Binder edits against leucine-rich repeat and calponin homology domain-containing protein 1

The target is leucine-rich repeat and calponin homology domain-containing protein 1 from Caerostris darwini, possibly one domain of it.

Target sequence: MRRELDKAREEQELISQLREILESRLKLKLPTDLESALNDGVFLCHLANNIRANSVTCIHVPSPTVPKLTVAKCRRNADNFLEACRRLGVPNDLLCSPQDILGEQGGLVRIAITVQELTTQCSKT

Starting minibinder, 67 residues: NEEELTEKQLEILREFRKLYVWYAERKGKDEEEVYFLYILFILEVLNAKSDDEAEKIFREFIKKLKQ

Here is the predicted structure of the unmutated complex.
């Protein structure tokens, strides 16, 4: 029981840090449901570009006429974000999967680990 | 996924887009701020559990836009 509570607290801390990184760097306030907010990969791609300009050259974004991205476009955003992370020095064993971003596996903790490492790599330049 | 939007959700997204362009041009808001505000608005409307919730989100974001 204590081990499970400690793990849950550590995971919540990681998720809280992920929210803080995104909100402070992008200068916005994300909804309470962070998993849904990150599903289309848009904010993650913008985070990568904030950390290093031109890290993701094409971000598929909603438009007034097509406000919901297709799964294929969401997947492309996720893949482009992860490739940017790899180019910026995030080790493969700390990279989350595209499925973690698309919300099929509830991968928010793994996203948080990837993002923390991304910000760490940026500071070493 | 496009077929999953209610008529109310579509109406709200279109009305907010008209208003944010108008206010951004007249209020001198930063282009990046307006861009992220619109992206967040779309996200919250798409995730609304009901048309009433979508309408509440619309009113809240209109207030943010007017500030």
């Amino acid at each position: 029981m204590r081990r499970e509570l400690d793990k849950a607290r550590e995971e919540q801390e990681l998720i809280s840090q992920l929210r803080e990184i995104l909100e402070s760097r992008l200068k916005l306030k994300l909804p309470t449901d962070l998993e849904s907010a990150l599903n289309d990969g848009v904010f993650l791609c913008h985070l990568a570009n904030n950390i290093r300009a031109n890290s993701v050259t094409c971000i598929h974004v909603p438009s007034p006429t097509v406000p919901k991205l297709t799964v294929a476009k969401c997947r492309r955003n996720a893949d482009n974000f992860l490739e940017a992370c790899r180019r910026l020095g995030v080790p493969n064993d700390l990279l989350c999967s595209p499925q973690d971003i698309l919300g099929e596996q509830g991968g928010l903790v793994r996203i948080a680990i990837t993002v923390q490492e991304l910000t760490t790599q940026c500071s070493k330049t | 996924n496009e077929e999953e939007l209610t008529e109310k959700q579509l109406e709200i997204l279109r009305e907010f887009r008209k208003l944010y362009v108008w206010y951004a041009e007249r209020k001198g808001k930063d282009e990046e701020e307006v861009y992220f505000l619109y992206i967040l608005f779309i996200l919250e409307v798409l995730n609304a559990k009901s048309d009433d919730e979508a309408e509440k989100i619309f009113r809240e974001f209109i207030k943010k836009l007017k500030q």

All structures and binding outcomes described here are computed predictions; none has been measured.

1. The first candidate carries Y38→Q, in binder helix 2. Model output for Y38→Q: impaired binding to the target, by a plain margin. In the parent, Y38 lies against the target's P64. Q38 has no reliably predicted placement there. A likely reason is that glutamine gives up the aromatic face that tyrosine offers to a proline. The starting design remains the parent.

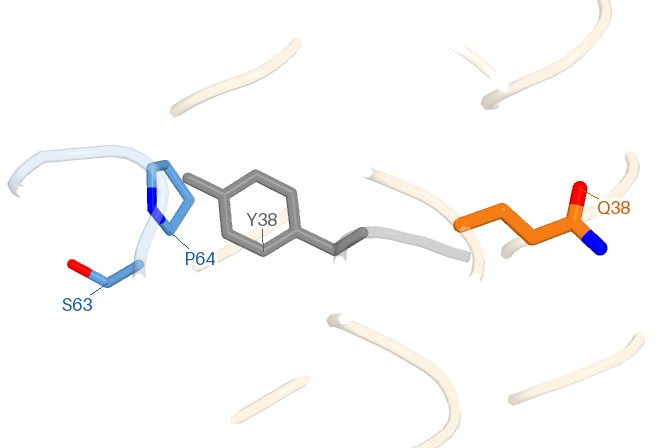
Close-up of Y38→Q with the target's S63 and P64; the old side chain is gray, the new one orange and the target's residues blue. Only one of the repeated predictions is pictured each time, with dashes for its possible hydrogen bonds; the text counts only contacts that most of the models share.

2. The next candidate combines E33→Q and Y35→H, both in helix 2. With these edits in place, the target is predicted to be engaged better than by the running best. E33 has no steady contact in the parent, whereas Q33 hydrogen-bonds through its side chain to the backbone of the target's L26 and rests against the target's K27. H35 keeps the hydrogen bond that Y35 makes to the target's H46 but loses the packing against it. Nearby, I39 exchanges contact with the target's P62 for contact with V42. The new Q33 contacts plausibly help, although the two edits are not separated. Both are carried forward.

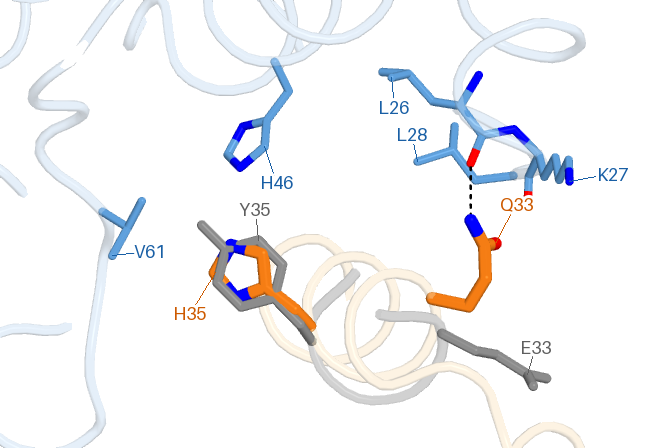
Close-up of E33→Q and Y35→H with the target's L26, K27, L28, H46 and V61.

3. This candidate pairs E4→Y, in the loop before helix 1, with H35→L in helix 2. Annotation for the pair: probably a much worse binder, as predicted. E4 has no steady target contact to lose, but H35 hydrogen-bonds to the target's H46. Neither new side chain is placed with confidence. Leucine's side chain cannot hydrogen-bond, which may explain part of the drop; the share due to Y4 is unknown. The parent stays as it is.

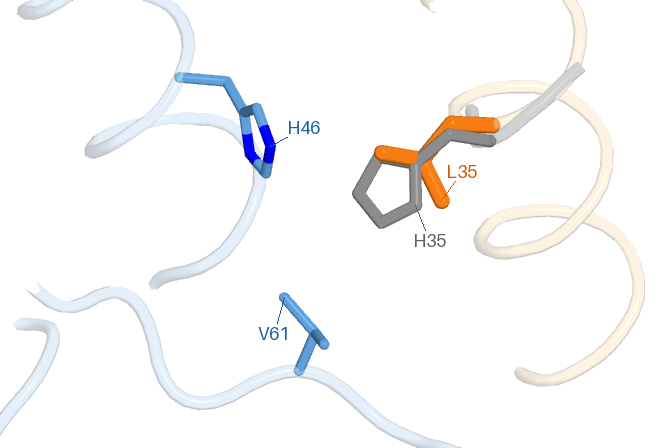
Close-up of H35→L, laid onto the earlier design's pose, with the target's H46 and V61.

4. Here L13→W, in helix 1, joins H35→L in helix 2. Upon these edits, the complex with the target is predicted to form far less readily. In the parent, L13 sits against the target's P67 and H35 hydrogen-bonds to H46. The model gives no dependable position for W13 or L35. Loss of the polar partner for H46 is again a plausible factor, but the bulk of tryptophan may matter too, and this pair cannot tell them apart. Neither edit is kept.

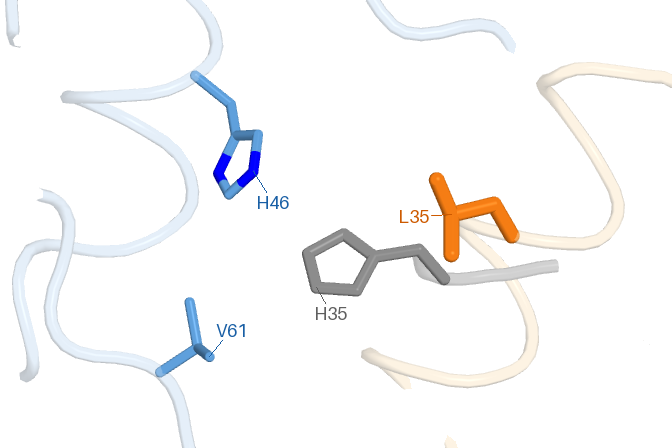
Close-up of H35→L, laid onto the earlier design's pose, with the target's H46 and V61.

5. The candidate joins L5→F, in the loop before helix 1, to L40→G in helix 2. Model output for the pair: strongly impaired binding to the target. L5 touches the target's P67 in the parent, while L40 meets L28, P31 and F43. Neither replacement has a trustworthy modelled placement. Glycine has no side chain to fill the space beside those three nonpolar residues, a probable contributor, though F5 changes at the same time. The parent is retained.

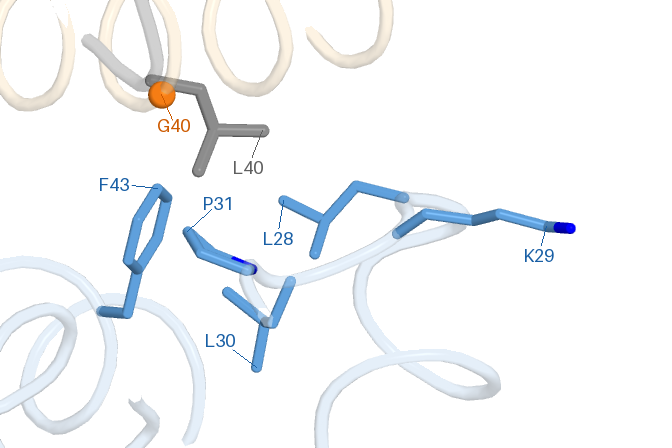
Close-up of L40→G, laid onto the earlier design's pose, with the target's L28, K29, L30, P31 and F43.

6. A single edit, L40→F, tests the same helix 2 position. With L40→F in place, the target is predicted to be engaged far worse than by the running best. The parent's L40 touches the target's L28, P31 and F43; F40 cannot be placed there with assurance. Since phenylalanine is also nonpolar, greasiness alone seems insufficient here, and its larger size may be the difficulty. L40 stays in the parent.

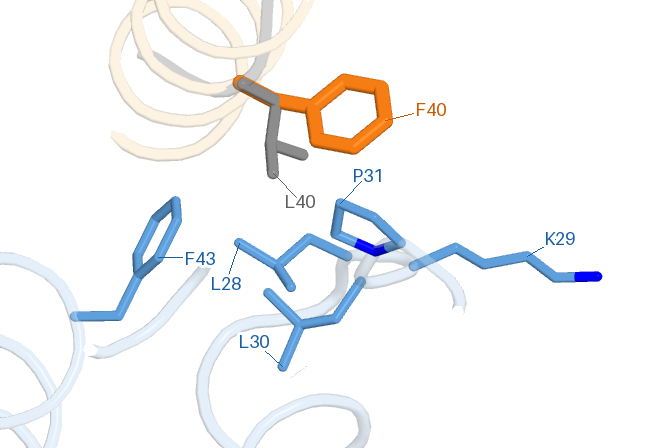
Close-up of L40→F, laid onto the earlier design's pose, with the target's L28, K29, L30, P31 and F43.

7. This candidate brings L13→F in helix 1 together with L46→V in helix 2. Annotation for the pair: probably a better binder, as predicted. The direct contacts hardly change: residue 13 still meets the target's P67, and residue 46 still meets P67 and K68. Elsewhere, F16 gains contact with the target's P64, and H35 now packs against H46 as well as hydrogen-bonding to it. These additions may account for the gain, but neither edit can claim it alone. Both enter the parent.

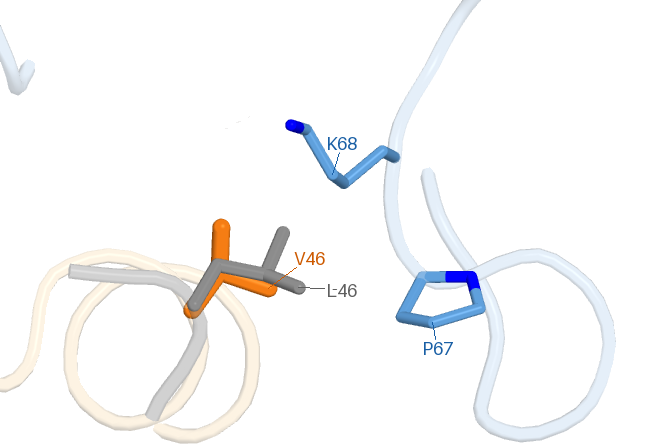
Close-up of L46→V with the target's P67 and K68.

8. The edit is L5→V, in the loop before helix 1. Upon L5→V, the complex with the target is predicted to form less readily, a plain decline. L5 only grazes the target's P67 and K68 in the parent, and V5 actually settles more firmly against P67. The local contact therefore does not explain the result. Farther away, F16 loses the target's P64 and N47 loses a hydrogen bond to S36, which may contribute. The parent keeps L5.

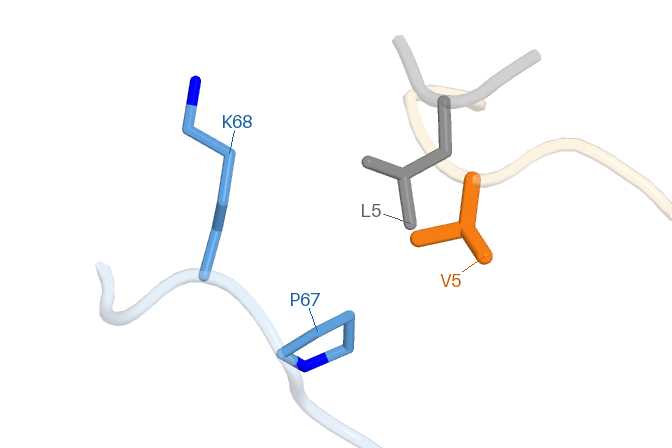
Close-up of L5→V with the target's P67 and K68.

9. The same loop position now receives L5→Q. Model output for L5→Q: impaired binding to the target, again plainly. Q5 makes firmer contact with the target's P67 than L5 does, yet the same two contacts vanish elsewhere: F16 with P64, and the N47 hydrogen bond with S36. A polar side chain against proline may be a poor trade, but V5 is nonpolar and also loses ground, so polarity cannot be the whole account. L5 is retained.

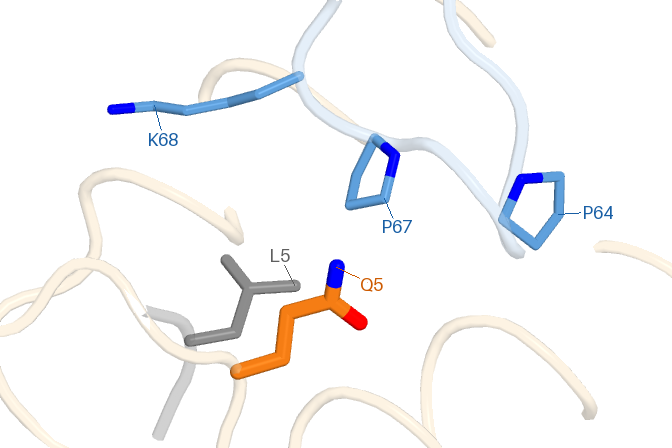
Close-up of L5→Q with the target's P64, P67 and K68.

10. Two helix 1 edits come together: F13→I and R17→F. With them in place, the target is predicted to be engaged better than by the running best. I13 keeps contact with the target's P67 and adds P64. F17 still lies against P64 but gives up the hydrogen bond from the R17 side chain to that residue's backbone. Y38 gains a side-chain hydrogen bond to the backbone of P62, while F16 loses P64, H35 loses its packing on H46, and I42 loses S63. More nonpolar surface facing the target's prolines may outweigh these losses; the edits' separate shares are unresolved. Both are carried forward.

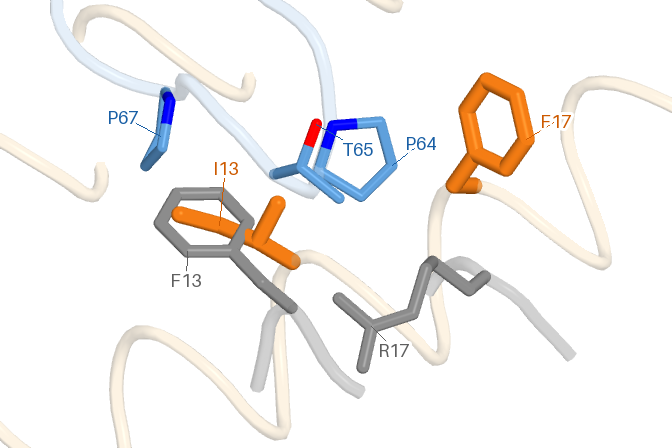
Close-up of F13→I and R17→F with the target's P64, T65 and P67.

11. This candidate changes two helix 2 positions, F36→D and L43→T. Annotation for the pair: probably a much worse binder, as predicted. The parent's F36 contacts the target's L26, L28, F43 and H46, and L43 contacts P31 and A37. Neither D36 nor T43 is positioned convincingly by the model. Placing a charged aspartate among largely nonpolar neighbours is a likely cost, but T43 also removes nonpolar bulk, so the blame cannot be divided. The parent is unchanged.

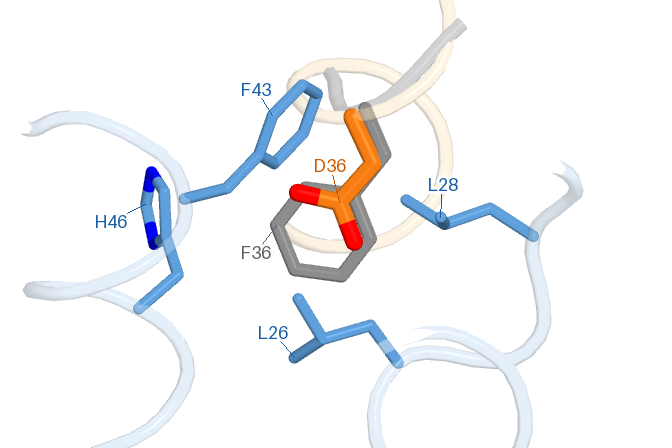
Close-up of F36→D, laid onto the earlier design's pose, with the target's L26, L28, F43 and H46.

12. The edit is F36→A, alone in helix 2. Upon F36→A, the complex with the target is predicted to form far less readily. Where F36 presses against the target's L26, L28, F43 and H46, A36 makes only slight contact with the first three and none with H46. Q33 shifts its side-chain hydrogen bond from the backbone of L26 to that of K27, and N47 loses its bond to S36. Alanine is probably too small to fill this nonpolar site. F36 stays.

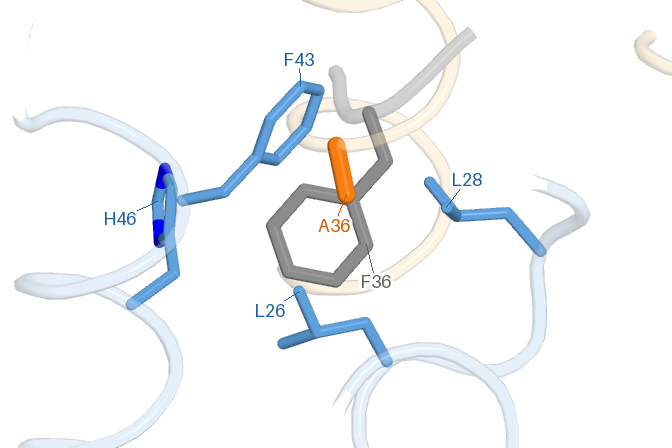
Close-up of F36→A with the target's L26, L28, F43 and H46.

13. The same position is next given F36→L. Model output for F36→L: improved binding to the target. L36 holds on to the target's L26, F43 and H46, losing only L28. H35 packs against H46 again and I42 regains S63, while I13 loses P67 and N47 loses its hydrogen bond to S36. Leucine supplies the nonpolar bulk that alanine lacks, but the contacts do not clearly show why it surpasses phenylalanine. L36 enters the parent.

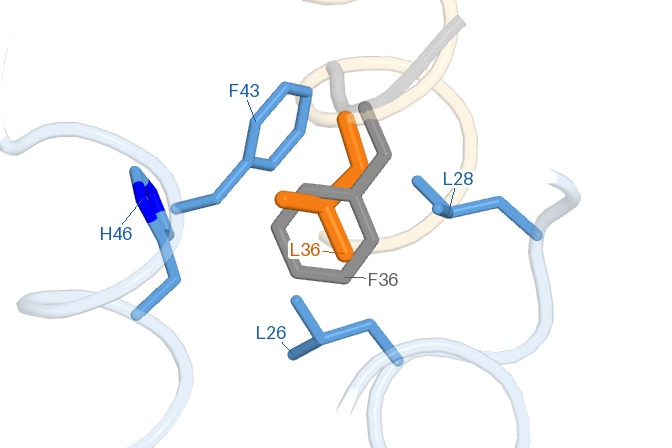
Close-up of F36→L with the target's L26, L28, F43 and H46.

14. Helix 2 is edited again, with L43→H. With L43→H in place, the target is predicted to be engaged about as well as by the running best. L43 touches the target's P31 and A37. H43 keeps both, adds contact with S36, and hydrogen-bonds to S36 and to its backbone. The extra polar contacts bring no predicted gain, perhaps because they are offset by the loss of a fully nonpolar side chain. The parent keeps L43.

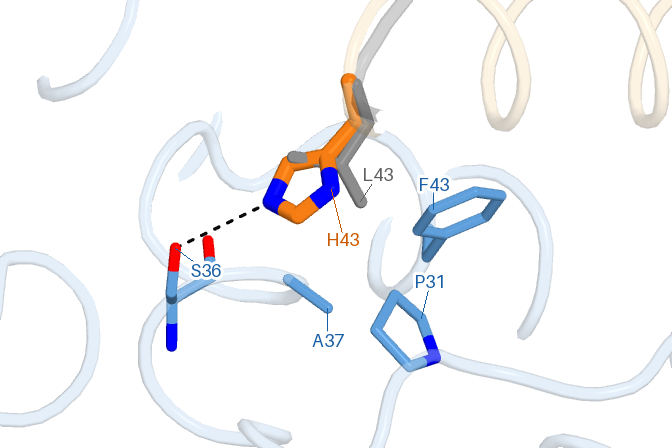
Close-up of L43→H with the target's P31, S36, A37 and F43.

15. In helix 1, this candidate carries F17→E. Annotation for F17→E: probably a much worse binder, as predicted. Both F17 and E17 lie against the target's P64, so the listed contact survives. Y38 gains P64 and I39 gains P62, but Y38 loses its hydrogen bond to the backbone of P62, and L43 loses P31. A negatively charged side chain is probably a poor substitute for an aromatic one beside proline. F17 is retained.

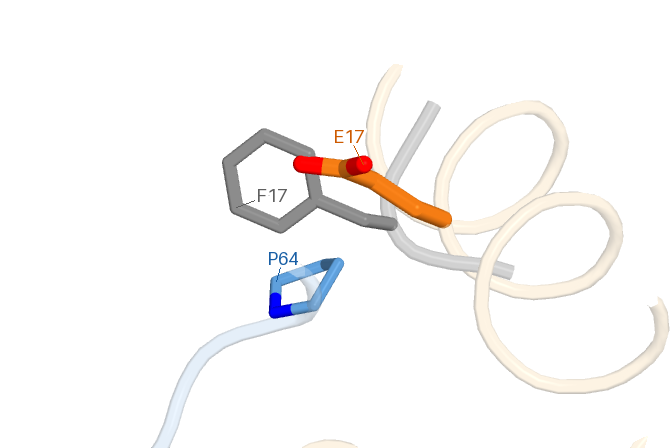
Close-up of F17→E with the target's P64.

16. The edit is R14→K, also in helix 1. Upon R14→K, the complex with the target is predicted to form about as readily. R14 makes only marginal contact with the target's P64, and K14 does the same. The similar result is consistent with a replacement that preserves positive charge at a position with little involvement in the interface. The parent keeps R14.

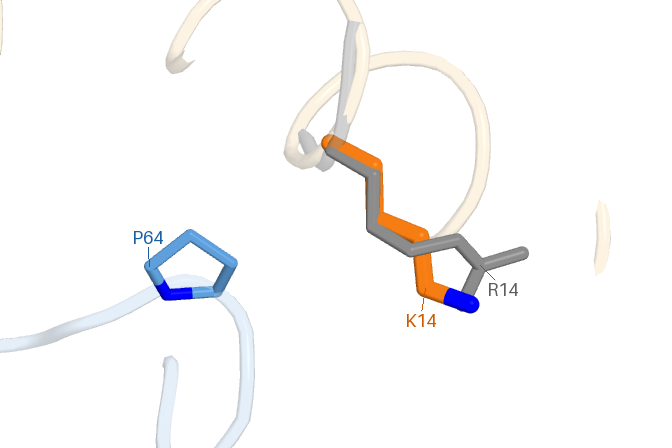
Close-up of R14→K with the target's P64.

17. This candidate pairs E2→R, in the loop before helix 1, with L40→I in helix 2. Model output for the pair: strongly impaired binding to the target. E2 lightly touches the target's K68; R2 has no steady contact, and its positive charge suits a lysine neighbour poorly. L40 meets P31 and F43, whereas I40 meets L28 and F43. I13 gains P67, but Y38 loses its hydrogen bond to the backbone of P62 and I39 loses V42. Charge at position 2 may contribute, but the edits are not separated. Neither is adopted.

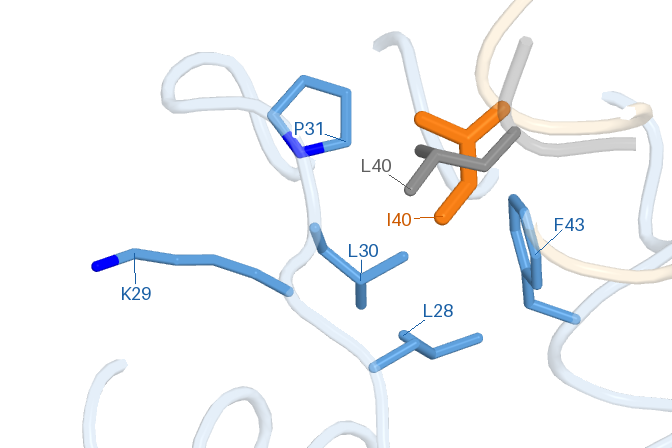
Close-up of L40→I with the target's L28, K29, L30, P31 and F43.

The overall best is the candidate of paragraph 13, carrying Q33, H35, V46, I13, F17 and L36 relative to the starting design. It is predicted to bind far better than that design, and its interface is modelled with confidence.

Final sequence: NEEELTEKQLEIIREFFKLYVWYAERKGKDEEQVHLLYILFILEVVNAKSDDEAEKIFREFIKKLKQ

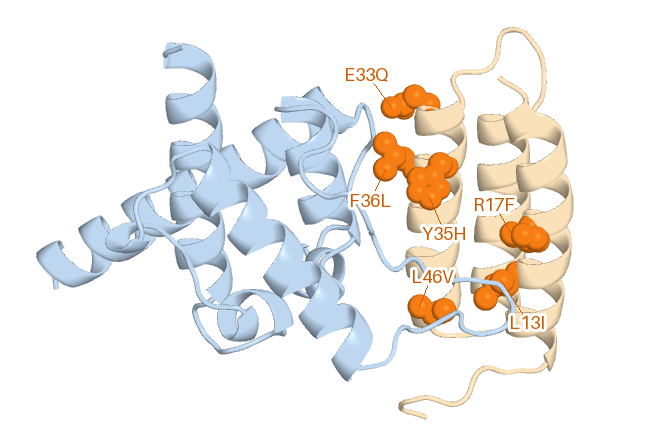
The whole final complex, with the target pale blue, the binder pale orange, and the side chains that differ from the start shown as orange spheres.

What this target wants from a binder, according to the predictions, is a largely nonpolar helix 2 with a few well-placed polar groups. Position 36 carries much of the interface, against the target's L26, F43 and H46. Leucine is favored, phenylalanine is workable, and alanine is too small; aspartate also fares badly, though only alongside T43. Position 40 favors leucine against P31 and F43. Phenylalanine alone is strongly disfavored, and glycine and isoleucine fail in combination with other edits. At position 43, leucine and histidine are predicted to serve about equally well.

Polar groups appear useful where they meet a partner. H35 bonds to the target's H46, and both candidates with L35 fall sharply, though each carries a second edit. Q33 reaches the backbone of L26, but its benefit is not separated from that of H35. Y38 is favored over glutamine, and in the final model it hydrogen-bonds to the backbone of P62.

Around the target's P64 and P67, the predictions favor nonpolar side chains: I13, F17 and V46 all belong to the best design, although each arrived with a partner. Glutamate at 17 is clearly disfavored. Leucine at 5 is preferred to valine or glutamine for reasons the contacts leave open, while position 14 tolerates either arginine or lysine.

The predictions also caution against judging an edit by its own contacts alone. V5, Q5 and E17 all touch the expected proline yet lose ground, and H43 adds hydrogen bonds without a predicted gain. What they favor is keeping side chains of suitable size and polarity at the central positions, and avoiding charge or lost bulk there.